Interviewer: A lone arginine sits on a strand of this binding site, among helices and loops. The target is a YugN-like family protein from Bacillaceae, with this sequence: MVFKDSGLAGTQKTFAELEKVMKKLGFTRWTWDYDHATYDMRFDDLDNKQTYYLRVRANCIQGRLESPRAVLKLEDPIMGRHILHHGMDYDAEIPQKFVQTAEQVIGTLKEQLEVA

The starting binder is a nanobody, numbered sequentially along its chain: QVQLVESGGGLVQAGGSLRLSCAASGRTSDIASVGWFRQAPGKERESVAAILLIFNITHYADSVKGRFTISRDNSKNTVYLQMNSLKPEDTAVYYCAAHTGGSISWYEEYEYWGQGTQVTVSS

Predicted complex (target, then binder):
């Protein structure tokens, strides 16, 4: 699931600014290389034992990670069901309670980035 | 580094109410979410309710939805569980737990735990 009209896509921040906001909001960063950062928030569904992630990707457009002055450009947030071997099923149906929570988290993230 | 202390447990008749408190001390600034869990004898520990502190967003297990309310002190140092319309099936040890991630997770993800408070609901 992609949150297409989030208002986050194209947002540019230094790595230092972005990391401060994302850590404050409880996202866990996972960085694979010098050019990409992935910020995840985990949702466990108690009723069916499924795990979902809200994911915000950021692409380095100036400098490189993990320099505090690197400039990162955000993509629209996505949400998927966790599958074995570090996979994500972005076509899985997401429980409405998590969609609503993700929308609230995204709204707060947008507000915090505007004042950073 | 974070210490959690539950209070407010006890014996109550079915249909009654209790309010549990979870007081946090130590390095509380890194805590992003707090959950209430319960464990009945011979059963696995289960999630009851959770709150995402920064977002002020609450989630409930289906078995307690509409009867229990999780809330917090504005200081983020105390979280409450208001339990109404209690049933014998709610009898358990209730634990509060804290997590540095802003997530709704199973008990295995929570780093800090209280010692628990007994809630007993008589029929």
């Amino acid at each position: 699931m992609v949150f297409k009209d989030s208002g986050l896509a194209g947002t540019q921040k230094t790595f230092a600014e972005l990391e401060k906001v994302m850590k404050k909001l409880g996202f866990t960063r996972w960085t694979w290389d010098y050019d990409h950062a992935t910020y995840d928030m985990r949702f466990d569904d108690l009723d069916n034992k499924q795990t979902y992630y809200l994911r915000v990707r950021a692409n380095c457009i100036q400098g490189r990670l993990e320099s505090p002055r690197a400039v990162l450009k955000l993509e629209d947030p996505i949400m998927g069901r966790h599958i074995l071997h570090h996979g994500m099923d972005y076509d899985a149906e997401i429980p409405q309670k998590f969609v609503q929570t993700a929308e609230q988290v995204i709204g707060t993230l947008k507000e915090q980035l505007e004042v950073a | 580094q974070v210490q959690l202390v539950e209070s407010g447990g006890g014996l109550v008749q079915a249909g009654g109410s209790l309010r549990l408190s979870c007081a946090a001390s130590g390095r509380t600034s890194d805590i992003a979410s707090v959950g209430w869990f319960r464990q009945a004898p011979g059963k696995e520990r289960e999630s009851v309710a959770a709150i995402l502190l920064i977002f002020n967003i609450t989630h409930y297990a289906d078995s307690v939805k509409g009867r229990f309310t999780i809330s917090r002190d504005n200081s983020k140092n105390t979280v409450y569980l208001q339990m109404n319309s209690l049933k014998p099936e709610d009898t358990a040890v209730y634990y509060c737990a804290a997590h540095t991630g802003g997530s709704i997770s199973w008990y295995e993800e929570y780093e800090y735990w209280g010692q628990g408070t007994q809630v007993t609901v008589s029929s």

How do they meet?

Designer: All structures and binding effects here are model predictions, and experiments might disagree. The binder's CDR3 pairs its backbone with target G26, R42 and D44, and its E109 forms a salt bridge with that arginine, R42. CDR2 lies against the target's helices. Each variant is compared with the working design, the best so far.

Interviewer: Should G102D, in the binder's CDR3, bind worse than the start?

Designer: Yes, far worse by prediction. The glycine hydrogen-bonds to target G26, backbone to backbone, while the aspartate variant finds no reliable pose. A charge may be hard to accommodate so near the target's backbone.

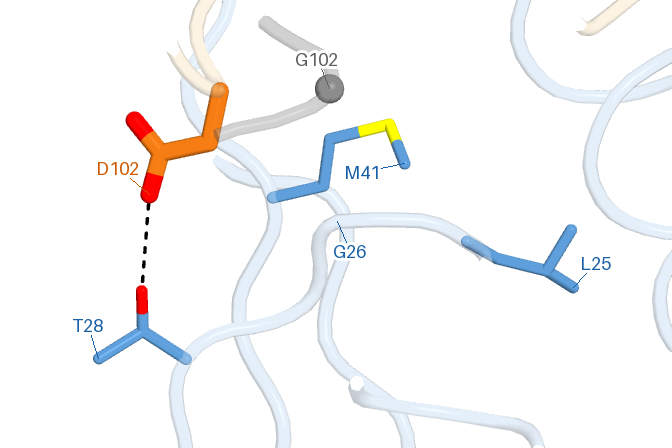
G102D beside target L25, G26, T28 and M41, with the old side chain gray, the new one orange and target residues blue. Dashes in these pictures mark polar contacts in a single prediction; the description keeps to bonds found in a majority of the models.

Interviewer: Is binding gained or reduced with G101K, next door?

Designer: Gained, by a large predicted margin, so K101 enters the working design. The glycine grazes target G26, and the lysine only adds a brush with T28, too little to explain the gain.

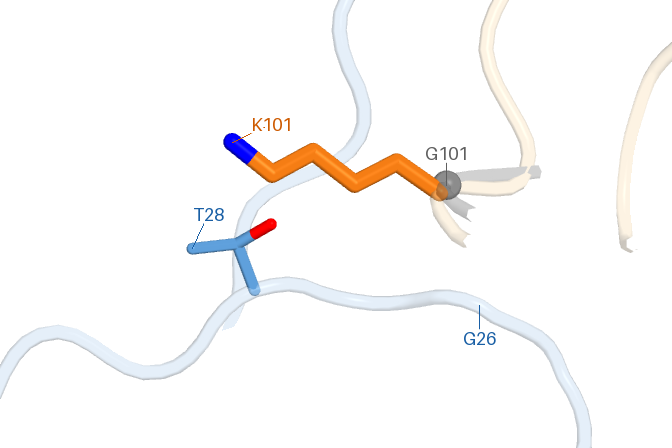
G101K with target G26 and T28.

Interviewer: Does W106L, further along CDR3, improve binding?

Designer: Yes, in the model, and it is kept. Leucine retains the backbone hydrogen bond to target D44 and the packing on D44 and K49. It gives up tryptophan's contact with Q50 and bond to the D45 backbone, but reaches L46, plausibly a good nonpolar partner.

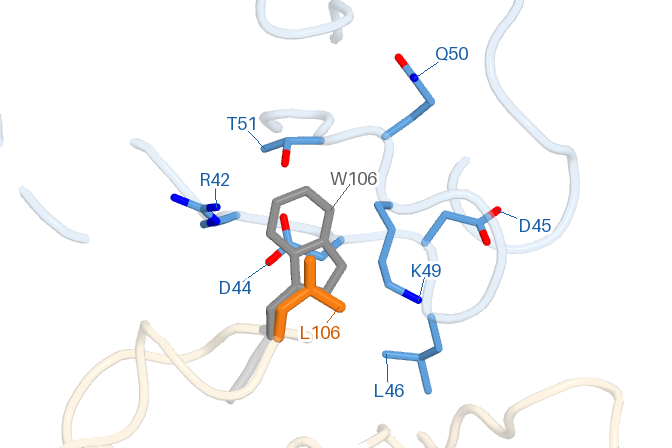
W106L with target D44, D45, L46, K49 and Q50.

Interviewer: Does G102S tend to improve or spoil binding?

Designer: It is predicted to improve it, and joins the working design. Serine preserves the backbone bond to target G26, adds a hydrogen bond to the L25 backbone, and nestles against G26 and M41. A small, neutral hydroxyl seems well suited to that exposed backbone.

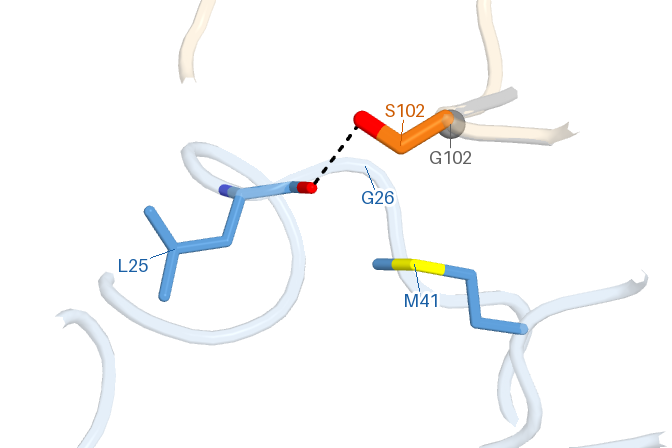
G102S with target L25, G26 and M41.

Interviewer: Is the variant with F55H and I57M in CDR2, plus I104R in CDR3, a poorer binder?

Designer: Yes, a far poorer one by prediction, with no dependable pose. In the working design, F55 rests on target L25, M41, V105 and T108, I57 on T101 and Q104, and I104 on F43 and L46. Putting polar groups against those largely nonpolar surfaces probably hurts, but no single mutation can be blamed.

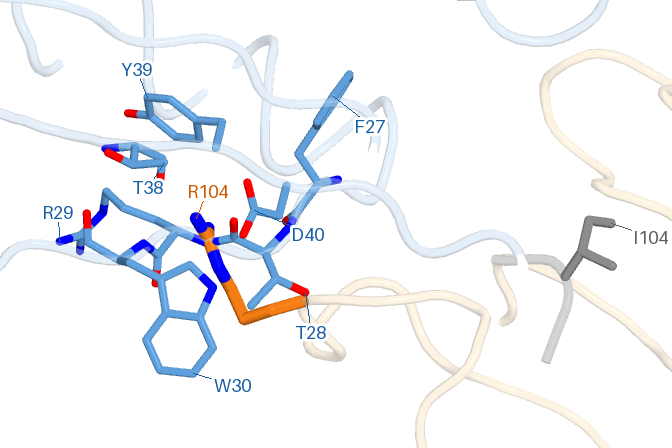
I104R laid onto the earlier design's pose, with target F27, T28, R29, W30, Y39 and D40.

Interviewer: Does F55L alone weaken the interaction?

Designer: Yes, the model has it weakening greatly, with no convincing placement. Leucine is still hydrophobic, so the patch around target L25, M41, V105 and T108 appears to need phenylalanine's size or flat shape too.

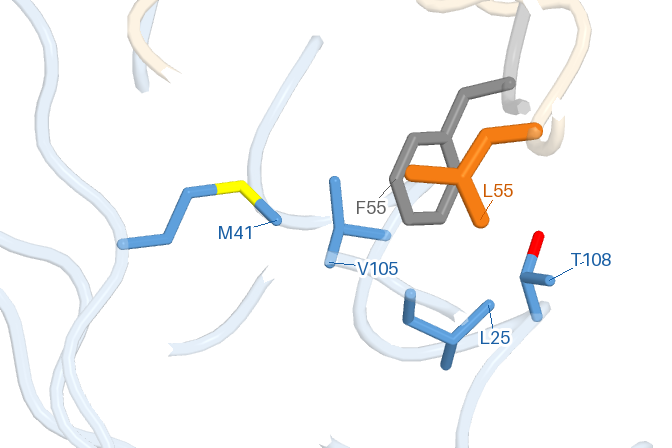
F55L with target L25, M41, V105 and T108.

Interviewer: Should S102E bind worse than the working design?

Designer: Yes, it is expected to be far worse, and it has no settled pose. Glutamate lacks the hydroxyl that serine can offer the target's L25 backbone, and like aspartate it brings a charge close to M41.

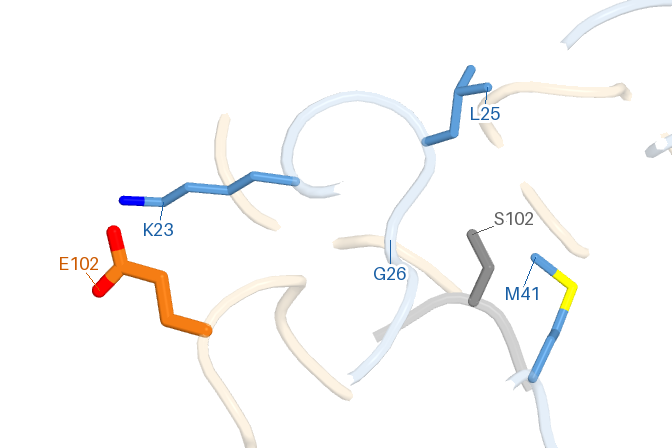
S102E laid onto the earlier design's pose, with target K23, L25, G26 and M41.

Interviewer: Is binding gained or reduced with I57Y, L106D and E109Q together?

Designer: Sharply reduced, by prediction. Y57 hydrogen-bonds to target T101 but leaves Q104, while binder H59 loses its own bond to T101. D106 puts an acid near target D44 and loses K49, and Q109 touches R42 without the salt bridge. Binder I104 also slips off L46. A new backbone bond from binder F55 to Q104 doesn't compensate, and the causes can't be separated.

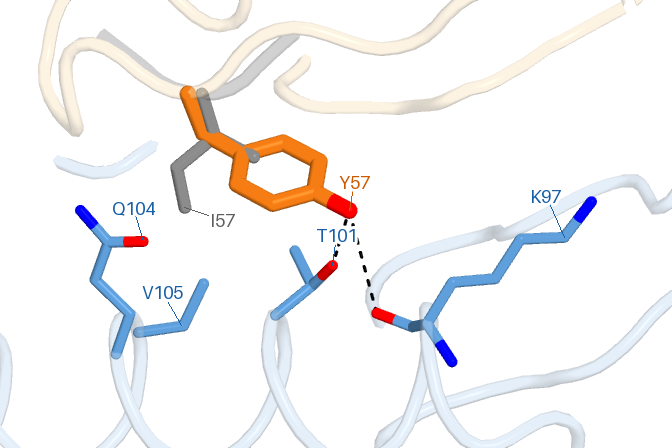
I57Y with target K97, T101, Q104 and V105.

Interviewer: Does L52F, in CDR2, improve binding?

Designer: No, it makes predicted binding far worse. Leucine only skims target F43 and T101, yet the phenylalanine variant has no trustworthy pose. The ring may crowd the interface or disturb the binder's loops.

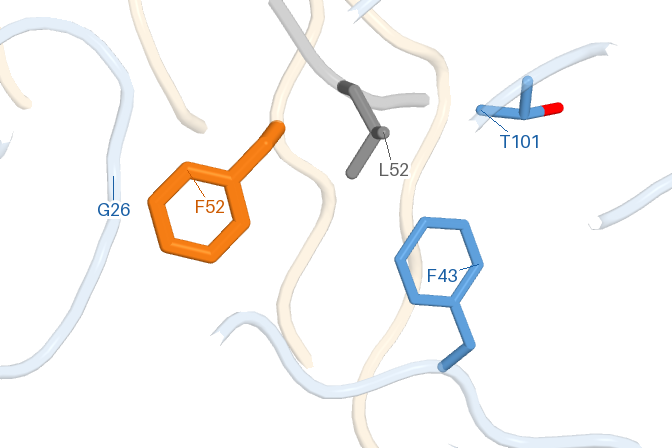
L52F with target G26, F43 and T101.

Interviewer: Does I104N tend to improve or spoil binding?

Designer: It spoils it badly in the model. Asparagine still touches target F43 and hydrogen-bonds to the D44 backbone, but the backbone pairing with R42 and D44 goes, as does the L46 contact. Binder H59 also leaves K97, and S103 leaves R42. Isoleucine's branched, nonpolar side chain probably holds this stretch in register with the target strand.

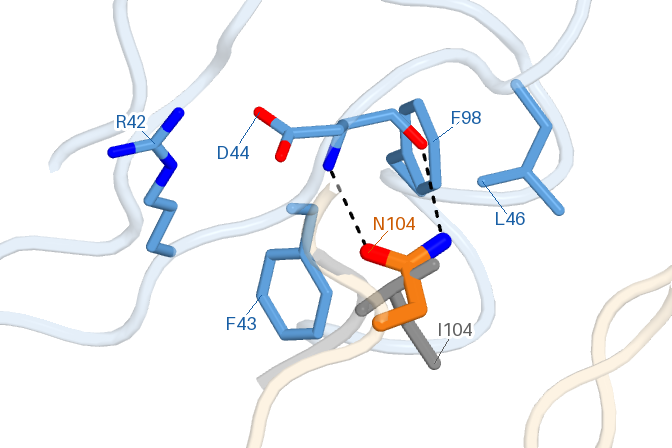
I104N with target R42, F43, D44, L46 and F98.

Interviewer: Is the variant with K101H, L106Y and E109Y a poorer binder?

Designer: No, it is predicted to be equivalent, so the working design stands. H101 settles on target T28, and Y106 adds hydrogen bonds to the backbone of D45, K49 and Q50. Y109 lies against R42 with no salt bridge. Gains and losses may cancel, but that bridge looks dispensable in this combination.

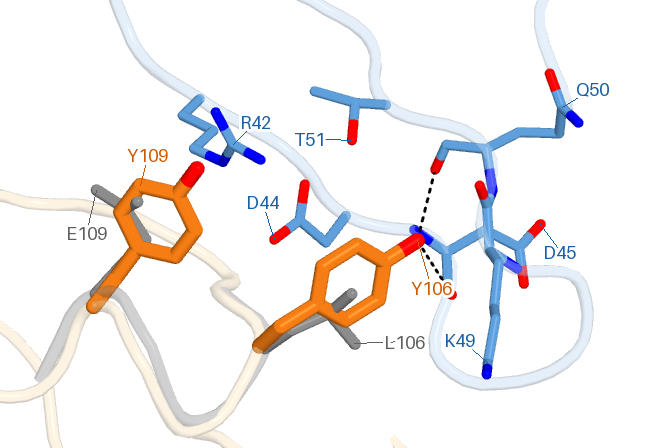
L106Y and E109Y with target R42, D44, D45, K49 and Q50.

Interviewer: Do A32K, I54V and H99L together weaken the interaction?

Designer: No, the modelled interaction tightens, and all three are carried forward. In CDR1, K32 reaches target K24, where alanine had no lasting contact. V54 in CDR2 sits on L25 as isoleucine did, and position 99 in CDR3 has no stable target contact either way. Binder S103 trades packing on R42 for a bond to its backbone, and L106 rests on L46. The credit belongs to the set.

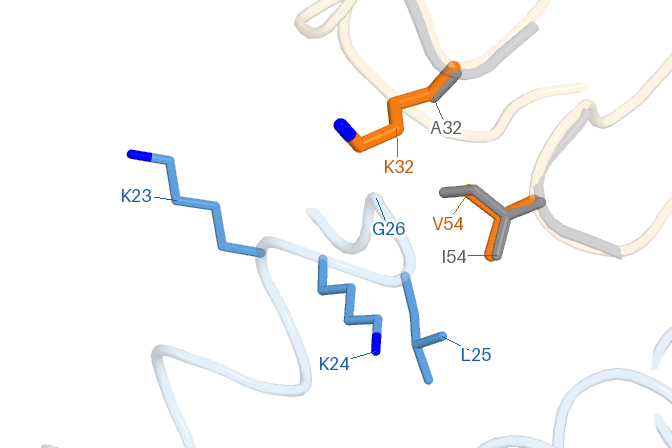
I54V and A32K with target K23, K24, L25 and G26.

Interviewer: Should the variant with V54L, I57V and S102V bind worse?

Designer: Yes, the prediction is worse. L54 still meets target L25, but the shorter V57 loses Q104, and V102, lacking a hydroxyl, loses the bond to the L25 backbone. Binder K32 also comes off K24, and F55 off M41. Any of these could contribute.

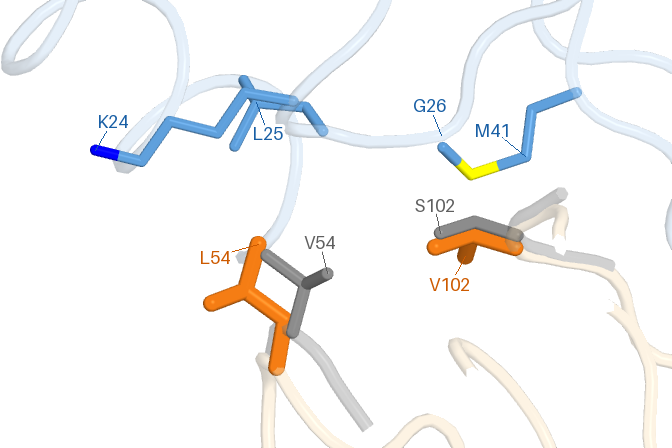
S102V and V54L with target K24, L25, G26 and M41.

Interviewer: Is binding gained or reduced with L52F on this updated working design?

Designer: Greatly reduced again in the model, with no credible pose. Leucine's light touch on target F43 and T101 apparently doesn't mean there is room for a ring.

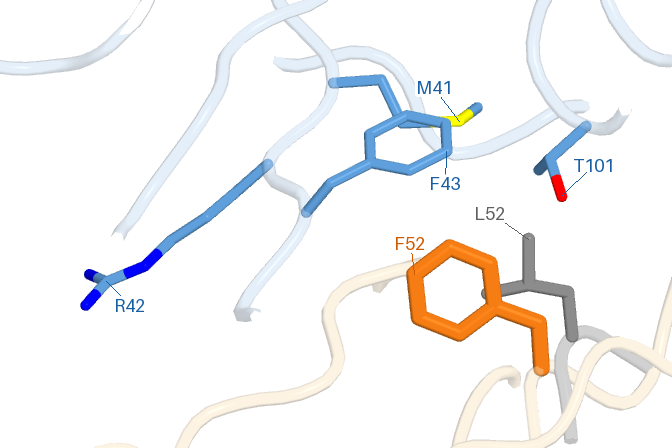
L52F with target M41, R42, F43 and T101.

Interviewer: Does S102E improve binding in this background?

Designer: No, it makes predicted binding worse, though less drastically than before. This time there is a pose, in which glutamate keeps the backbone bond to target G26 and the packing on G26 and M41. The bond to the L25 backbone disappears, supporting a role for serine's hydroxyl, and binder K32 loses K24.

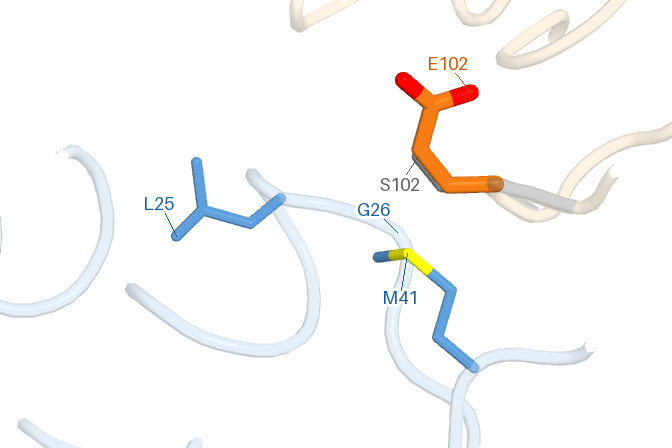
S102E with target L25, G26 and M41.

Interviewer: Does S105A, in CDR3, tend to improve or spoil binding?

Designer: It seems to do neither in the prediction, and isn't kept. Serine only brushes target R42, D44 and L46, and alanine still brushes the latter two, while binder S103 regains its packing on R42. This hydroxyl appears to contribute little.

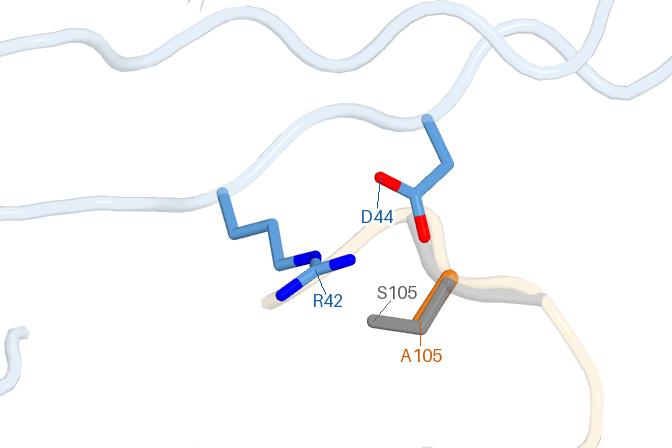
S105A with target R42 and D44.

Interviewer: Is S105G a poorer binder?

Designer: No, it is modelled as equivalent, so serine stays. Glycine also grazes target D44 and L46, and binder I104 picks up F98 without evident benefit. Any of these small residues seems acceptable.

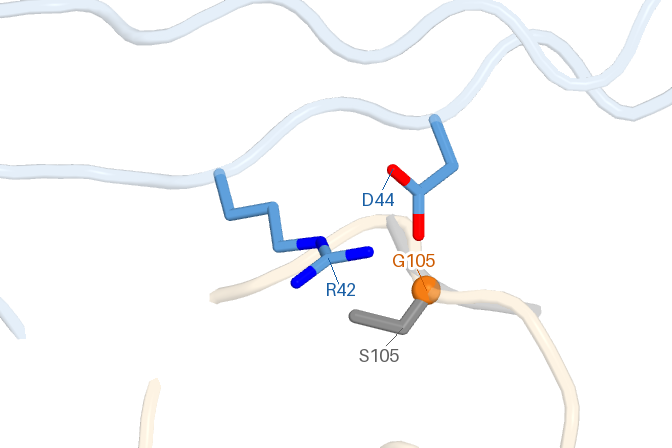
S105G with target R42 and D44.

Interviewer: Which design comes out best overall?

Designer: The one carrying A32K, I54V, H99L, G101K, G102S and W106L. It is predicted to bind far better than the start, with a confidently modelled interface. Its sequence is: QVQLVESGGGLVQAGGSLRLSCAASGRTSDIKSVGWFRQAPGKERESVAAILLVFNITHYADSVKGRFTISRDNSKNTVYLQMNSLKPEDTAVYYCAALTKSSISLYEEYEYWGQGTQVTVSS

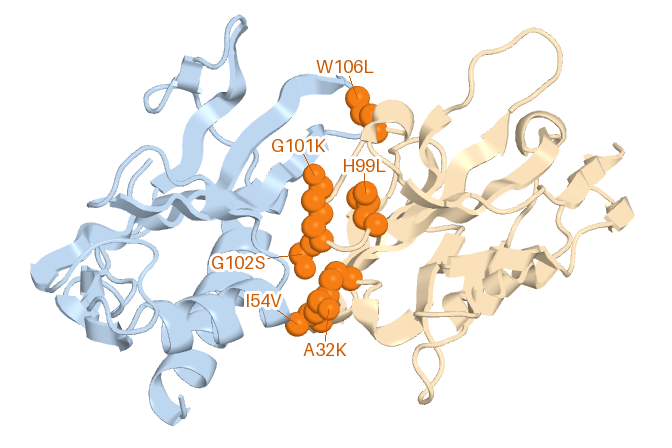
The whole final complex, with the target pale blue, the binder pale orange and side chains that differ from the start as orange spheres.

Interviewer: What does this target want from a binder?

Designer: The predictions favor nonpolar anchors of the right shape: phenylalanine at binder position 55, against target L25, M41, V105 and T108, and isoleucine at 104, against F43 and L46, with its backbone paired to R42 and D44. They favor serine at 102 for the L25 backbone, leucine over tryptophan at 106, and lysine over glycine at 101, though that gain is unexplained.

Binder I57 and H59 cover the helix around target T101, and E109 pairs with R42, but none is tested alone. K32, V54 and L99 are supported only as a group, and position 105 tolerates small residues. The predictions argue against acids at 102, a polar residue at 104, shrinking F55 to leucine, and enlarging L52 to phenylalanine.